Nanobody side chains at a sigma-70 region 2 domain

The target, an RNA polymerase sigma-70 region 2 domain-containing protein from Sphingomonadales, has the sequence: MRADGVTLGRLMAEAQRGDRRAYAQLLQECAGWLKRFYGRRVPPCQIDDLIQETLMSVHGKRATYDPTRPFLPWLAAIARCSPSAPMAQI

The starting nanobody is: EVQLVESGGGLVQAGGSLGLSCSASGLNIRYLSMGWYRQAPGKQREFVARISYDGSTNYADTVKGRFTISRDNAKNTVYLQMNSLKPEDTAVYYCSSGFANIELYWGQGTLVTVSS

Co-folded model of the target and the binder:
Amino acid sequence: MRADGVTLGRLMAEAQRGDRRAYAQLLQECAGWLKRFYGRRVPPCQIDDLIQETLMSVHGKRATYDPTRPFLPWLAAIARCSPSAPMAQI
Amino acid sequence: EVQLVESGGGLVQAGGSLGLSCSASGLNIRYLSMGWYRQAPGKQREFVARISYDGSTNYADTVKGRFTISRDNAKNTVYLQMNSLKPEDTAVYYCSSGFANIELYWGQGTLVTVSS
């Protein structure tokens, strides 16, 4: 089952307030979304490392997410800007 | 619901070997660090071993060379092979999952008893 962007935004807001279980669920859902996102864009052998890199970026920027804004556009921006992603290299 | 379930604990003679496993459900371990901790009666929980998403390992000095952590992402399972066991290894062993130096989930624990 795929969590929608509203659910992911709620999970991140809860994580920002210190809820570790919400954060763990958010990370799992983001990994699933990123697998689909990168699956259309990069060779399969790079996908898992890109997902890990992007999740580390999500972790580092997690306090900056504005819960009044859509979550998936925020995640997509991070995914496109990951240092190893082909989009960032071009 | 997320669960980490340890198995393989039991009674073993000193010098013997025992393999522990930890199965995750509701959680994909592929992008996480996984670890083993242990707690002897009356003592604080102590680090035993950790394996990162990329397979890099780290061990407590007291177990280095005797214990081996490994992961099988396809089975969503992490293992601890314990060799040359000593009575001092007697403890409840806990599986953990973590990300970016944050421990996210803990298992219920499995008892390992090493007799003289």
């Amino acid at each position: 089952m795929r969590a929608d962007g509203v659910t992911l935004g709620r999970l991140m807001a809860e994580a920002q307030r210190g809820d570790r279980r919400a954060y763990a669920q958010l990370l799992q859902e983001c990994a699933g979304w990123l697998k689909r996102f990168y699956g259309r864009r990069v060779p399969p052998c790079q996908i898992d490392d890109l997902i890990q890199e992007t999740l580390m970026s999500v972790h580092g920027k997690r306090a900056t997410y504005d819960p009044t804004r859509p979550f998936l556009p925020w995640l997509a921006a991070i995914a496109r800007c990951s240092p190893s992603a082909p989009m960032a290299q071009i | 619901e997320v669960q980490l379930v340890e198995s393989g604990g039991g009674l073993v003679q000193a010098g013997g070997s025992l393999g522990l496993s930890c199965s995750a459900s509701g959680l994909n371990i592929r992008y996480l660090s996984m670890g083993w901790y242990r707690q002897a009666p009356g003592k604080q929980r102590e680090f035993v071993a950790r394996i990162s998403y990329d397979g890099s390992t780290n061990y407590a000095d007291t177990v280095k060379g005797r214990f081996t952590i490994s992961r099988d992402n396809a089975k969503n399972t992490v293992y601890l092979q314990m060799n040359s066991l000593k009575p001092e290894d007697t403890a409840v062993y806990y599986c953990s999952s973590g990300f970016a130096n944050i421990e996210l989930y803990w298992g219920q624990g499995t008892l390992v008893t090493v007799s003289s």

The site is helical and includes target residues Arg20, Tyr23, Ala24, Leu27, Gln28, Asp48, Gln52, Leu55, Met56 and His59. Both chains are numbered sequentially, without an antibody scheme, and residues are the nanobody's unless marked as the target's. All structures and binding outcomes here are computed predictions, not measurements. Each design modifies the incumbent, the best so far, and is compared with it.

Problem. Leu32 in CDR1 grazes target Gln28, and Tyr53 in CDR2 rests against target Gln52. What do p.Leu32Phe and p.Tyr53Phe do together?

Solution. Predicted binding is essentially unchanged, so the starting design stays. Phe32 meets target Leu27 and Phe53 keeps the old contact, while the nanobody's Leu27 leaves target Gln28. Gain and loss may cancel.

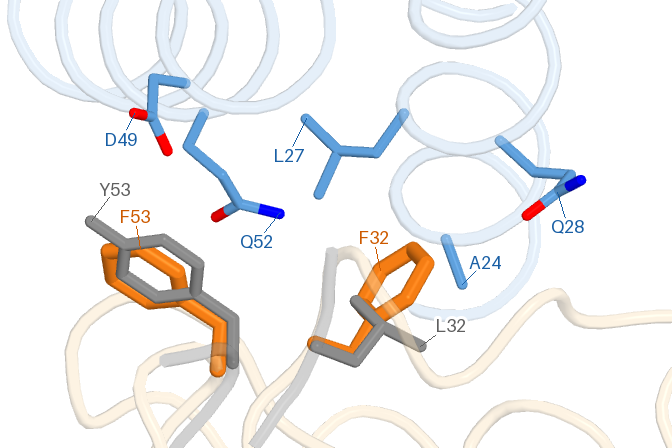
Changes p.Leu32Phe and p.Tyr53Phe near target Leu27, Gln28 and Gln52, with old side chains gray, new ones orange and target residues blue. These views use one predicted model apiece and draw its polar contacts as dashes; only those that persist from model to model count as bonds in the text.

Problem. In CDR3, Phe99 lies against target Leu27, Leu55, Met56 and His59, and Leu104 against target Ala24. How does p.Phe99Ile with p.Leu104Thr fare?

Solution. Predicted binding is weaker. Ile99 misses target His59, Thr104 shifts to target Tyr23, and Tyr31 loses its hydrogen bond to target Asp48. The smaller side chains may let the interface slip.

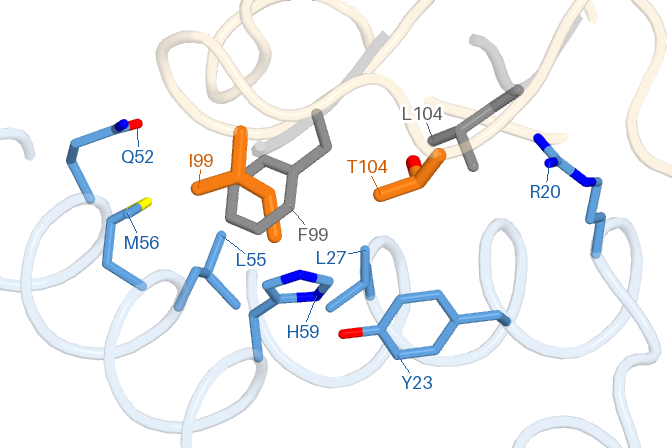
Changes p.Phe99Ile and p.Leu104Thr near target Tyr23, Leu27 and His59.

Problem. What if the same two nonpolar contacts receive p.Phe99Trp and p.Leu104Asp?

Solution. Predicted binding is greatly reduced, and no reliable complex emerges. Either the bulkier ring or a charge against a nonpolar surface could be responsible.

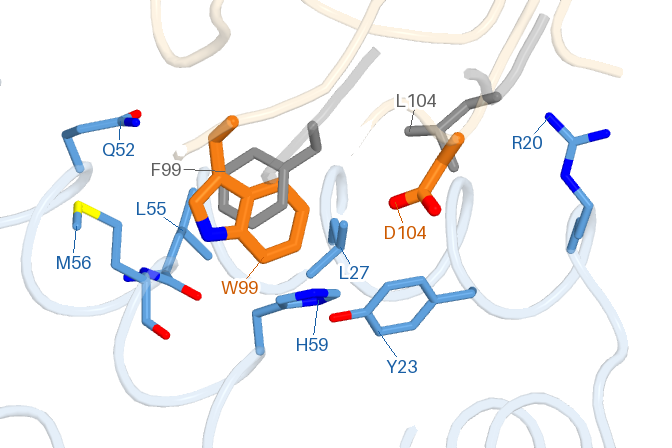
Changes p.Phe99Trp and p.Leu104Asp near target Tyr23, Leu27 and Met56.

Problem. Tyr53 touches target Gln52, and Tyr105 in CDR3 touches target Ala24. What follows from p.Tyr53Lys with p.Tyr105Phe?

Solution. The design is far inferior by the score, and its placement is uncertain. Trading a ring for a flexible, charged chain is the more drastic change, but the lost hydroxyl at 105 could also matter.

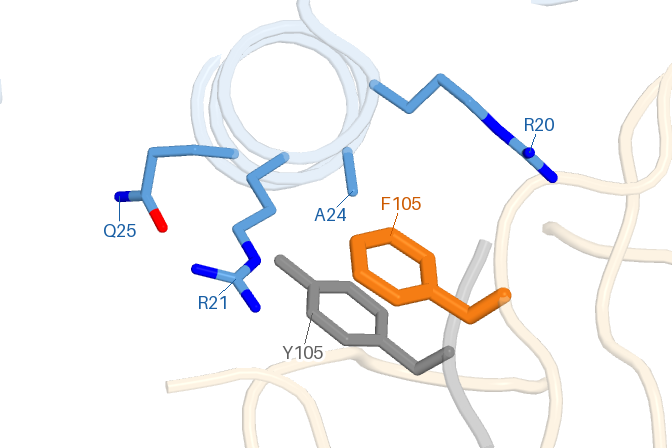
Change p.Tyr105Phe near target Arg21 and Ala24.

Problem. Tyr53 borders target Gln52, while Phe99 covers the patch around target Leu55. How do p.Tyr53Asn and p.Phe99Val perform?

Solution. Predicted binding is much weaker, with no dependable docking. Removing both rings probably sacrifices too much contact surface.

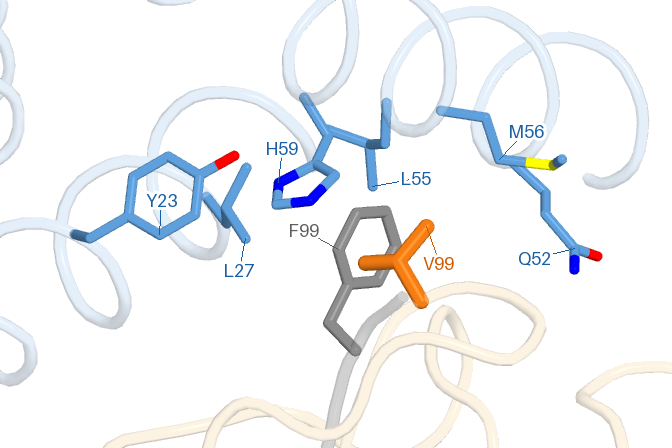
Change p.Phe99Val near target Leu27, Leu55 and Met56.

Problem. Gly98 in CDR3 makes no lasting contact with the target. What does p.Gly98Asp do?

Solution. It is predicted to boost binding and is carried forward. Asp98 makes no lasting contact either, but Ile102 now meets target Tyr23 and Glu103 forms a salt bridge with target Arg20, although Asn28 loses its backbone hydrogen bond to target Gln28. Replacing flexible glycine may settle the loop into a better shape.

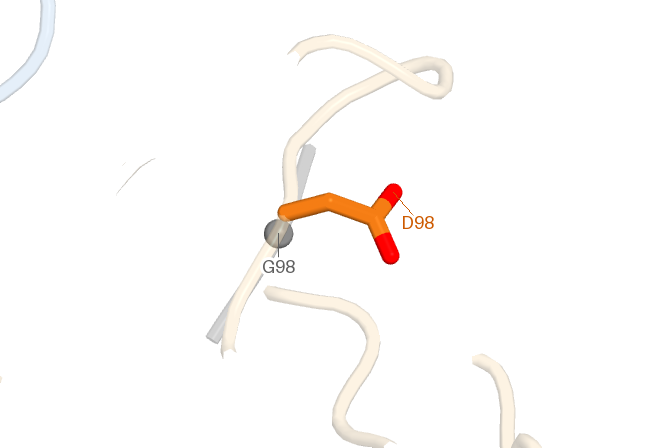
Change p.Gly98Asp, with no target residue near enough to draw.

Problem. Tyr53 still leans on target Gln52. What is the effect of p.Tyr53Asn alone?

Solution. Predicted binding is sharply reduced, even though Asn53 hydrogen-bonds to that glutamine. An exposed hydrogen bond competes with water and probably cannot replace a ring's broad contact.

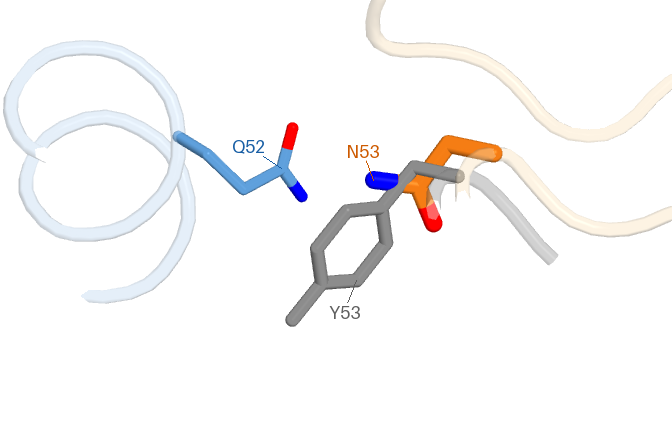
Change p.Tyr53Asn beside target Gln52.

Problem. In CDR1, Leu27 touches target Gln28, and Asn28 now has no stable partner. What about p.Leu27Phe with p.Asn28Thr?

Solution. Predicted binding is stronger, and this design becomes the incumbent. Phe27 lies against target Gln28, and Thr28 restores the backbone hydrogen bond to it. The pair may position CDR1 better, though their contributions cannot be separated.

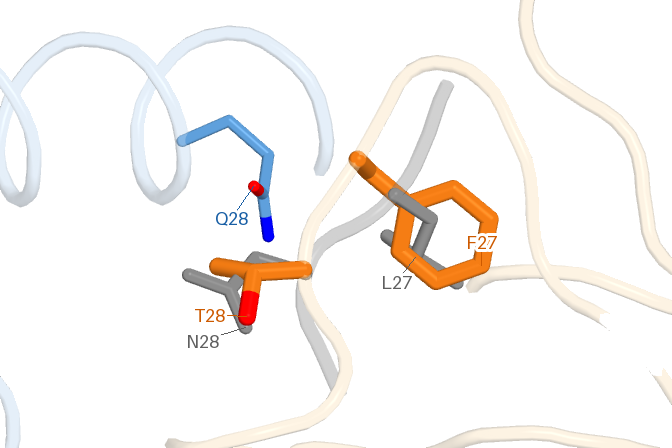
Changes p.Leu27Phe and p.Asn28Thr beside target Gln28.

Problem. Tyr31 in CDR1 contacts target Ala31, Asp48, Ile51, Gln52 and Leu55, hydrogen-bonding to the aspartate. Glu103 pairs with target Arg20. How does p.Tyr31Ala with p.Glu103Asn compare?

Solution. Predicted binding is far weaker, and the nanobody cannot be placed reliably. Alanine lacks tyrosine's reach and hydroxyl, and asparagine lacks glutamate's charge, so either loss could explain this.

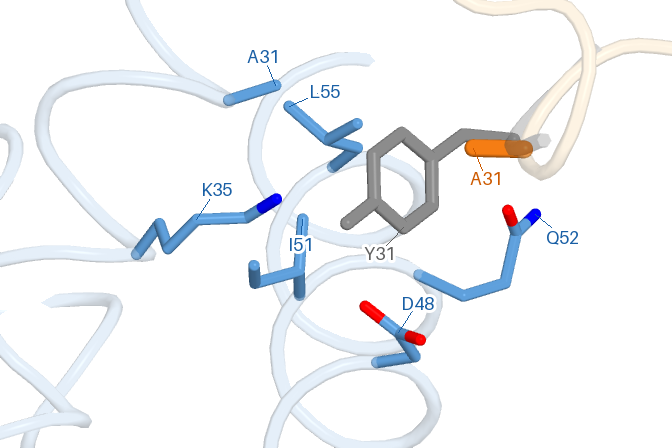
Change p.Tyr31Ala, overlaid on the earlier design's pose, near target Asp48, Ile51 and Leu55.

Problem. Thr28 bonds through its backbone to target Gln28, and Phe99 spans the patch from target Leu27 to His59. What comes of p.Thr28Ile with p.Phe99Leu?

Solution. The pair is predicted to diminish binding greatly, leaving the arrangement unresolved. Leucine may fill the patch less well than a flat ring, and isoleucine may disturb CDR1.

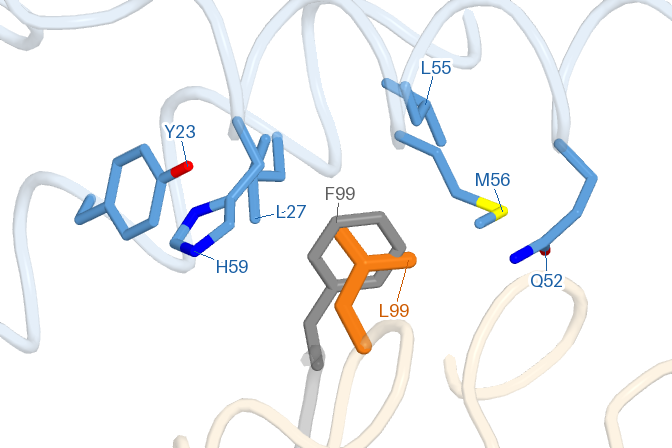
Change p.Phe99Leu near target Leu27, Leu55 and His59.

Problem. Leu104 and Tyr105 both touch target Ala24. What happens with p.Leu104Tyr and p.Tyr105Ser?

Solution. The design is much inferior by the score, without a trustworthy model of the complex. Serine may leave target Ala24 poorly covered, or the new hydroxyl at 104 may be hard to accommodate.

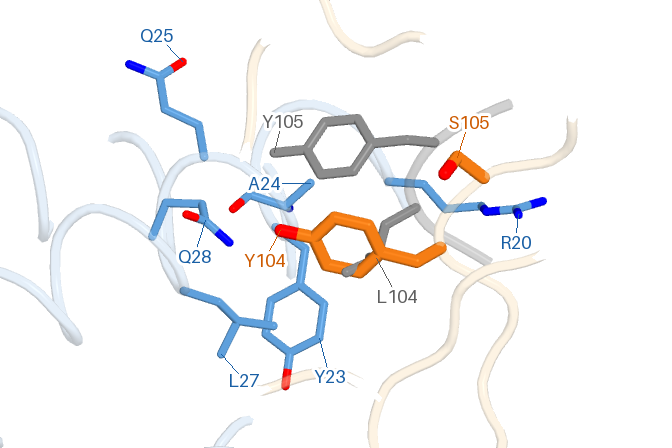
Changes p.Leu104Tyr and p.Tyr105Ser near target Tyr23, Ala24 and Leu27.

Problem. Phe99 contacts target Leu27, Leu55, Met56 and His59. What does p.Phe99Ala do by itself?

Solution. Predicted binding is drastically reduced, and no clear binding position remains. A methyl group presumably leaves this largely hydrophobic patch unfilled.

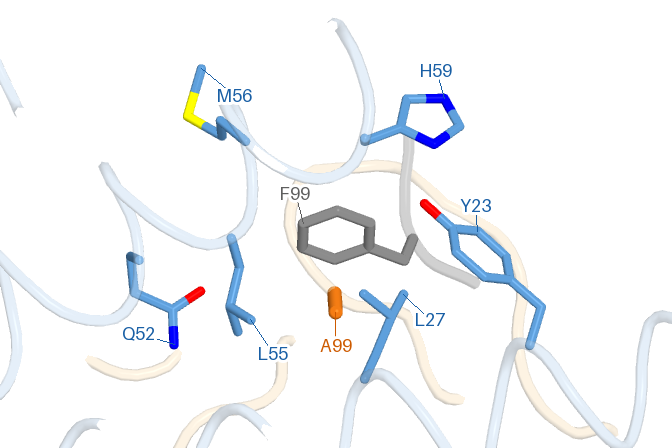
Change p.Phe99Ala near target Leu27, Leu55, Met56 and His59.

Problem. Arg30 in CDR1 forms a salt bridge with target Asp48, and Phe99 occupies its usual patch. How do p.Arg30Trp and p.Phe99Val fare?

Solution. Predicted binding is much weaker. Trp30 finds no consistent partner, Val99 reaches only target Leu27 and Leu55, and the hydrogen bonds from Thr28 to target Gln28 and Tyr31 to target Asp48 disappear. New contacts from Tyr53 to target Asp48 and Asp49 apparently cannot compensate.

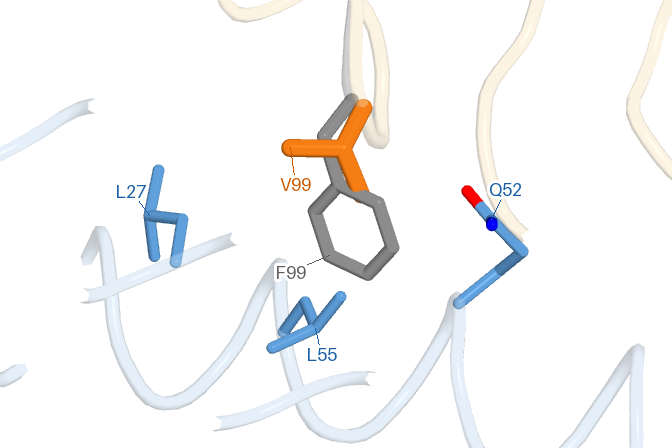
Change p.Phe99Val, with the old binder overlaid on the new pose, near target Leu27, Gln52 and Leu55.

Problem. Tyr53 sits against target Gln52. What is the effect of p.Tyr53Phe alone?

Solution. Predicted binding is about the same, so the incumbent keeps tyrosine. Phe53 preserves the contact, suggesting that the ring matters more than its hydroxyl.

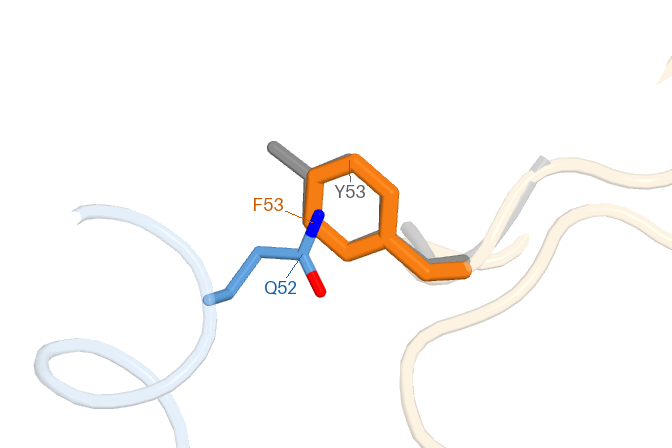
Change p.Tyr53Phe beside target Gln52.

Problem. Tyr53 contacts target Gln52, and Leu104 contacts target Ala24. What does p.Tyr53His with p.Leu104Phe produce?

Solution. Predicted binding is improved, and both changes are kept. His53 maintains a ring against target Gln52, while Phe104 spreads across target Tyr23, Ala24 and Leu27. That wider nonpolar contact is a plausible cause, though neither change is tested alone.

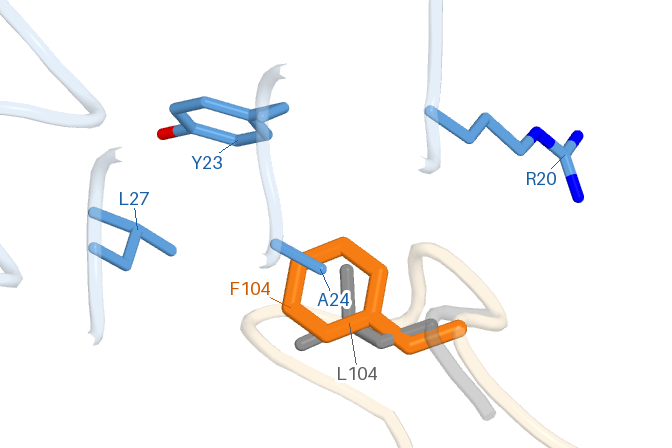
Change p.Leu104Phe near target Tyr23, Ala24 and Leu27.

Problem. Phe99 still rests on target Leu27, Leu55, Met56 and His59. How does p.Phe99Trp perform alone?

Solution. It is predicted to diminish binding severely. Trp99 keeps those contacts and adds target Tyr23 and Gln52, while Ile102 loses target His59. The contacts alone do not explain so large a drop, but the bigger ring may crowd the interface.

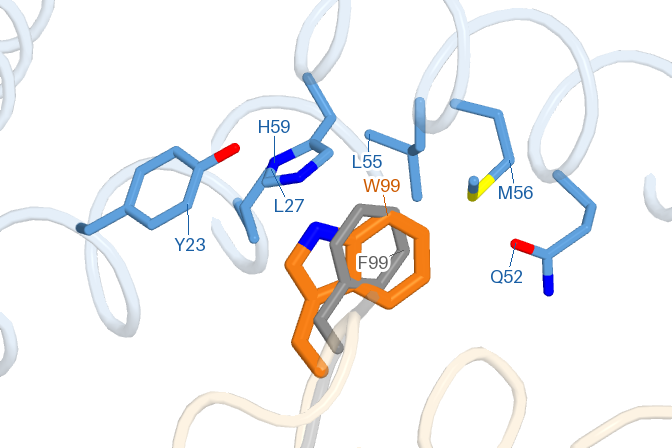
Change p.Phe99Trp near target Tyr23, Leu27, Gln52 and His59.

The best design carries p.Leu27Phe, p.Asn28Thr, p.Tyr53His, p.Gly98Asp and p.Leu104Phe. Its interface is modelled with confidence, and its predicted binding is far stronger than the starting design's.

Its sequence is: EVQLVESGGGLVQAGGSLGLSCSASGFTIRYLSMGWYRQAPGKQREFVARISHDGSTNYADTVKGRFTISRDNAKNTVYLQMNSLKPEDTAVYYCSSDFANIEFYWGQGTLVTVSS

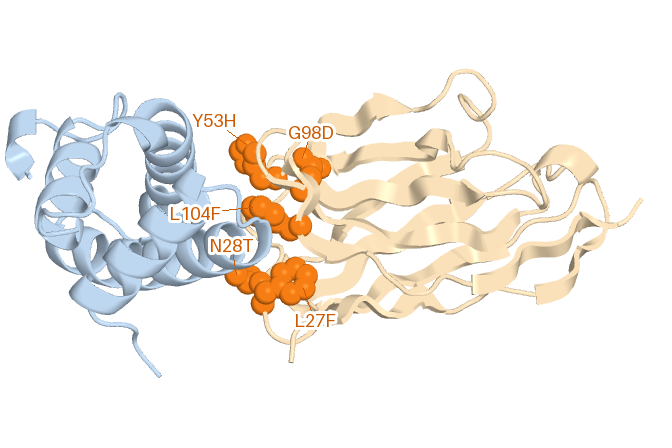
The final complex, with the target pale blue, the nanobody pale orange and side chains that differ from the start as orange spheres.

For this target, the predictions favor phenylalanine at 99, on target Leu27, Leu55, Met56 and His59, and a ring at 53 against target Gln52, whether tyrosine, phenylalanine or histidine. They also favor aspartate over glycine at 98, probably for loop shape. With evidence only from paired changes, they favor Phe104 across target Tyr23, Ala24 and Leu27, Phe27 and Thr28 at target Gln28, and keeping Arg30 and Tyr31 at target Asp48 and Tyr105 at target Ala24.

The predictions argue against shrinking or enlarging Phe99, exchanging the ring at 53 for a small polar group and, less certainly, putting polar side chains at 104. An extra contact or hydrogen bond does not by itself mean stronger predicted binding.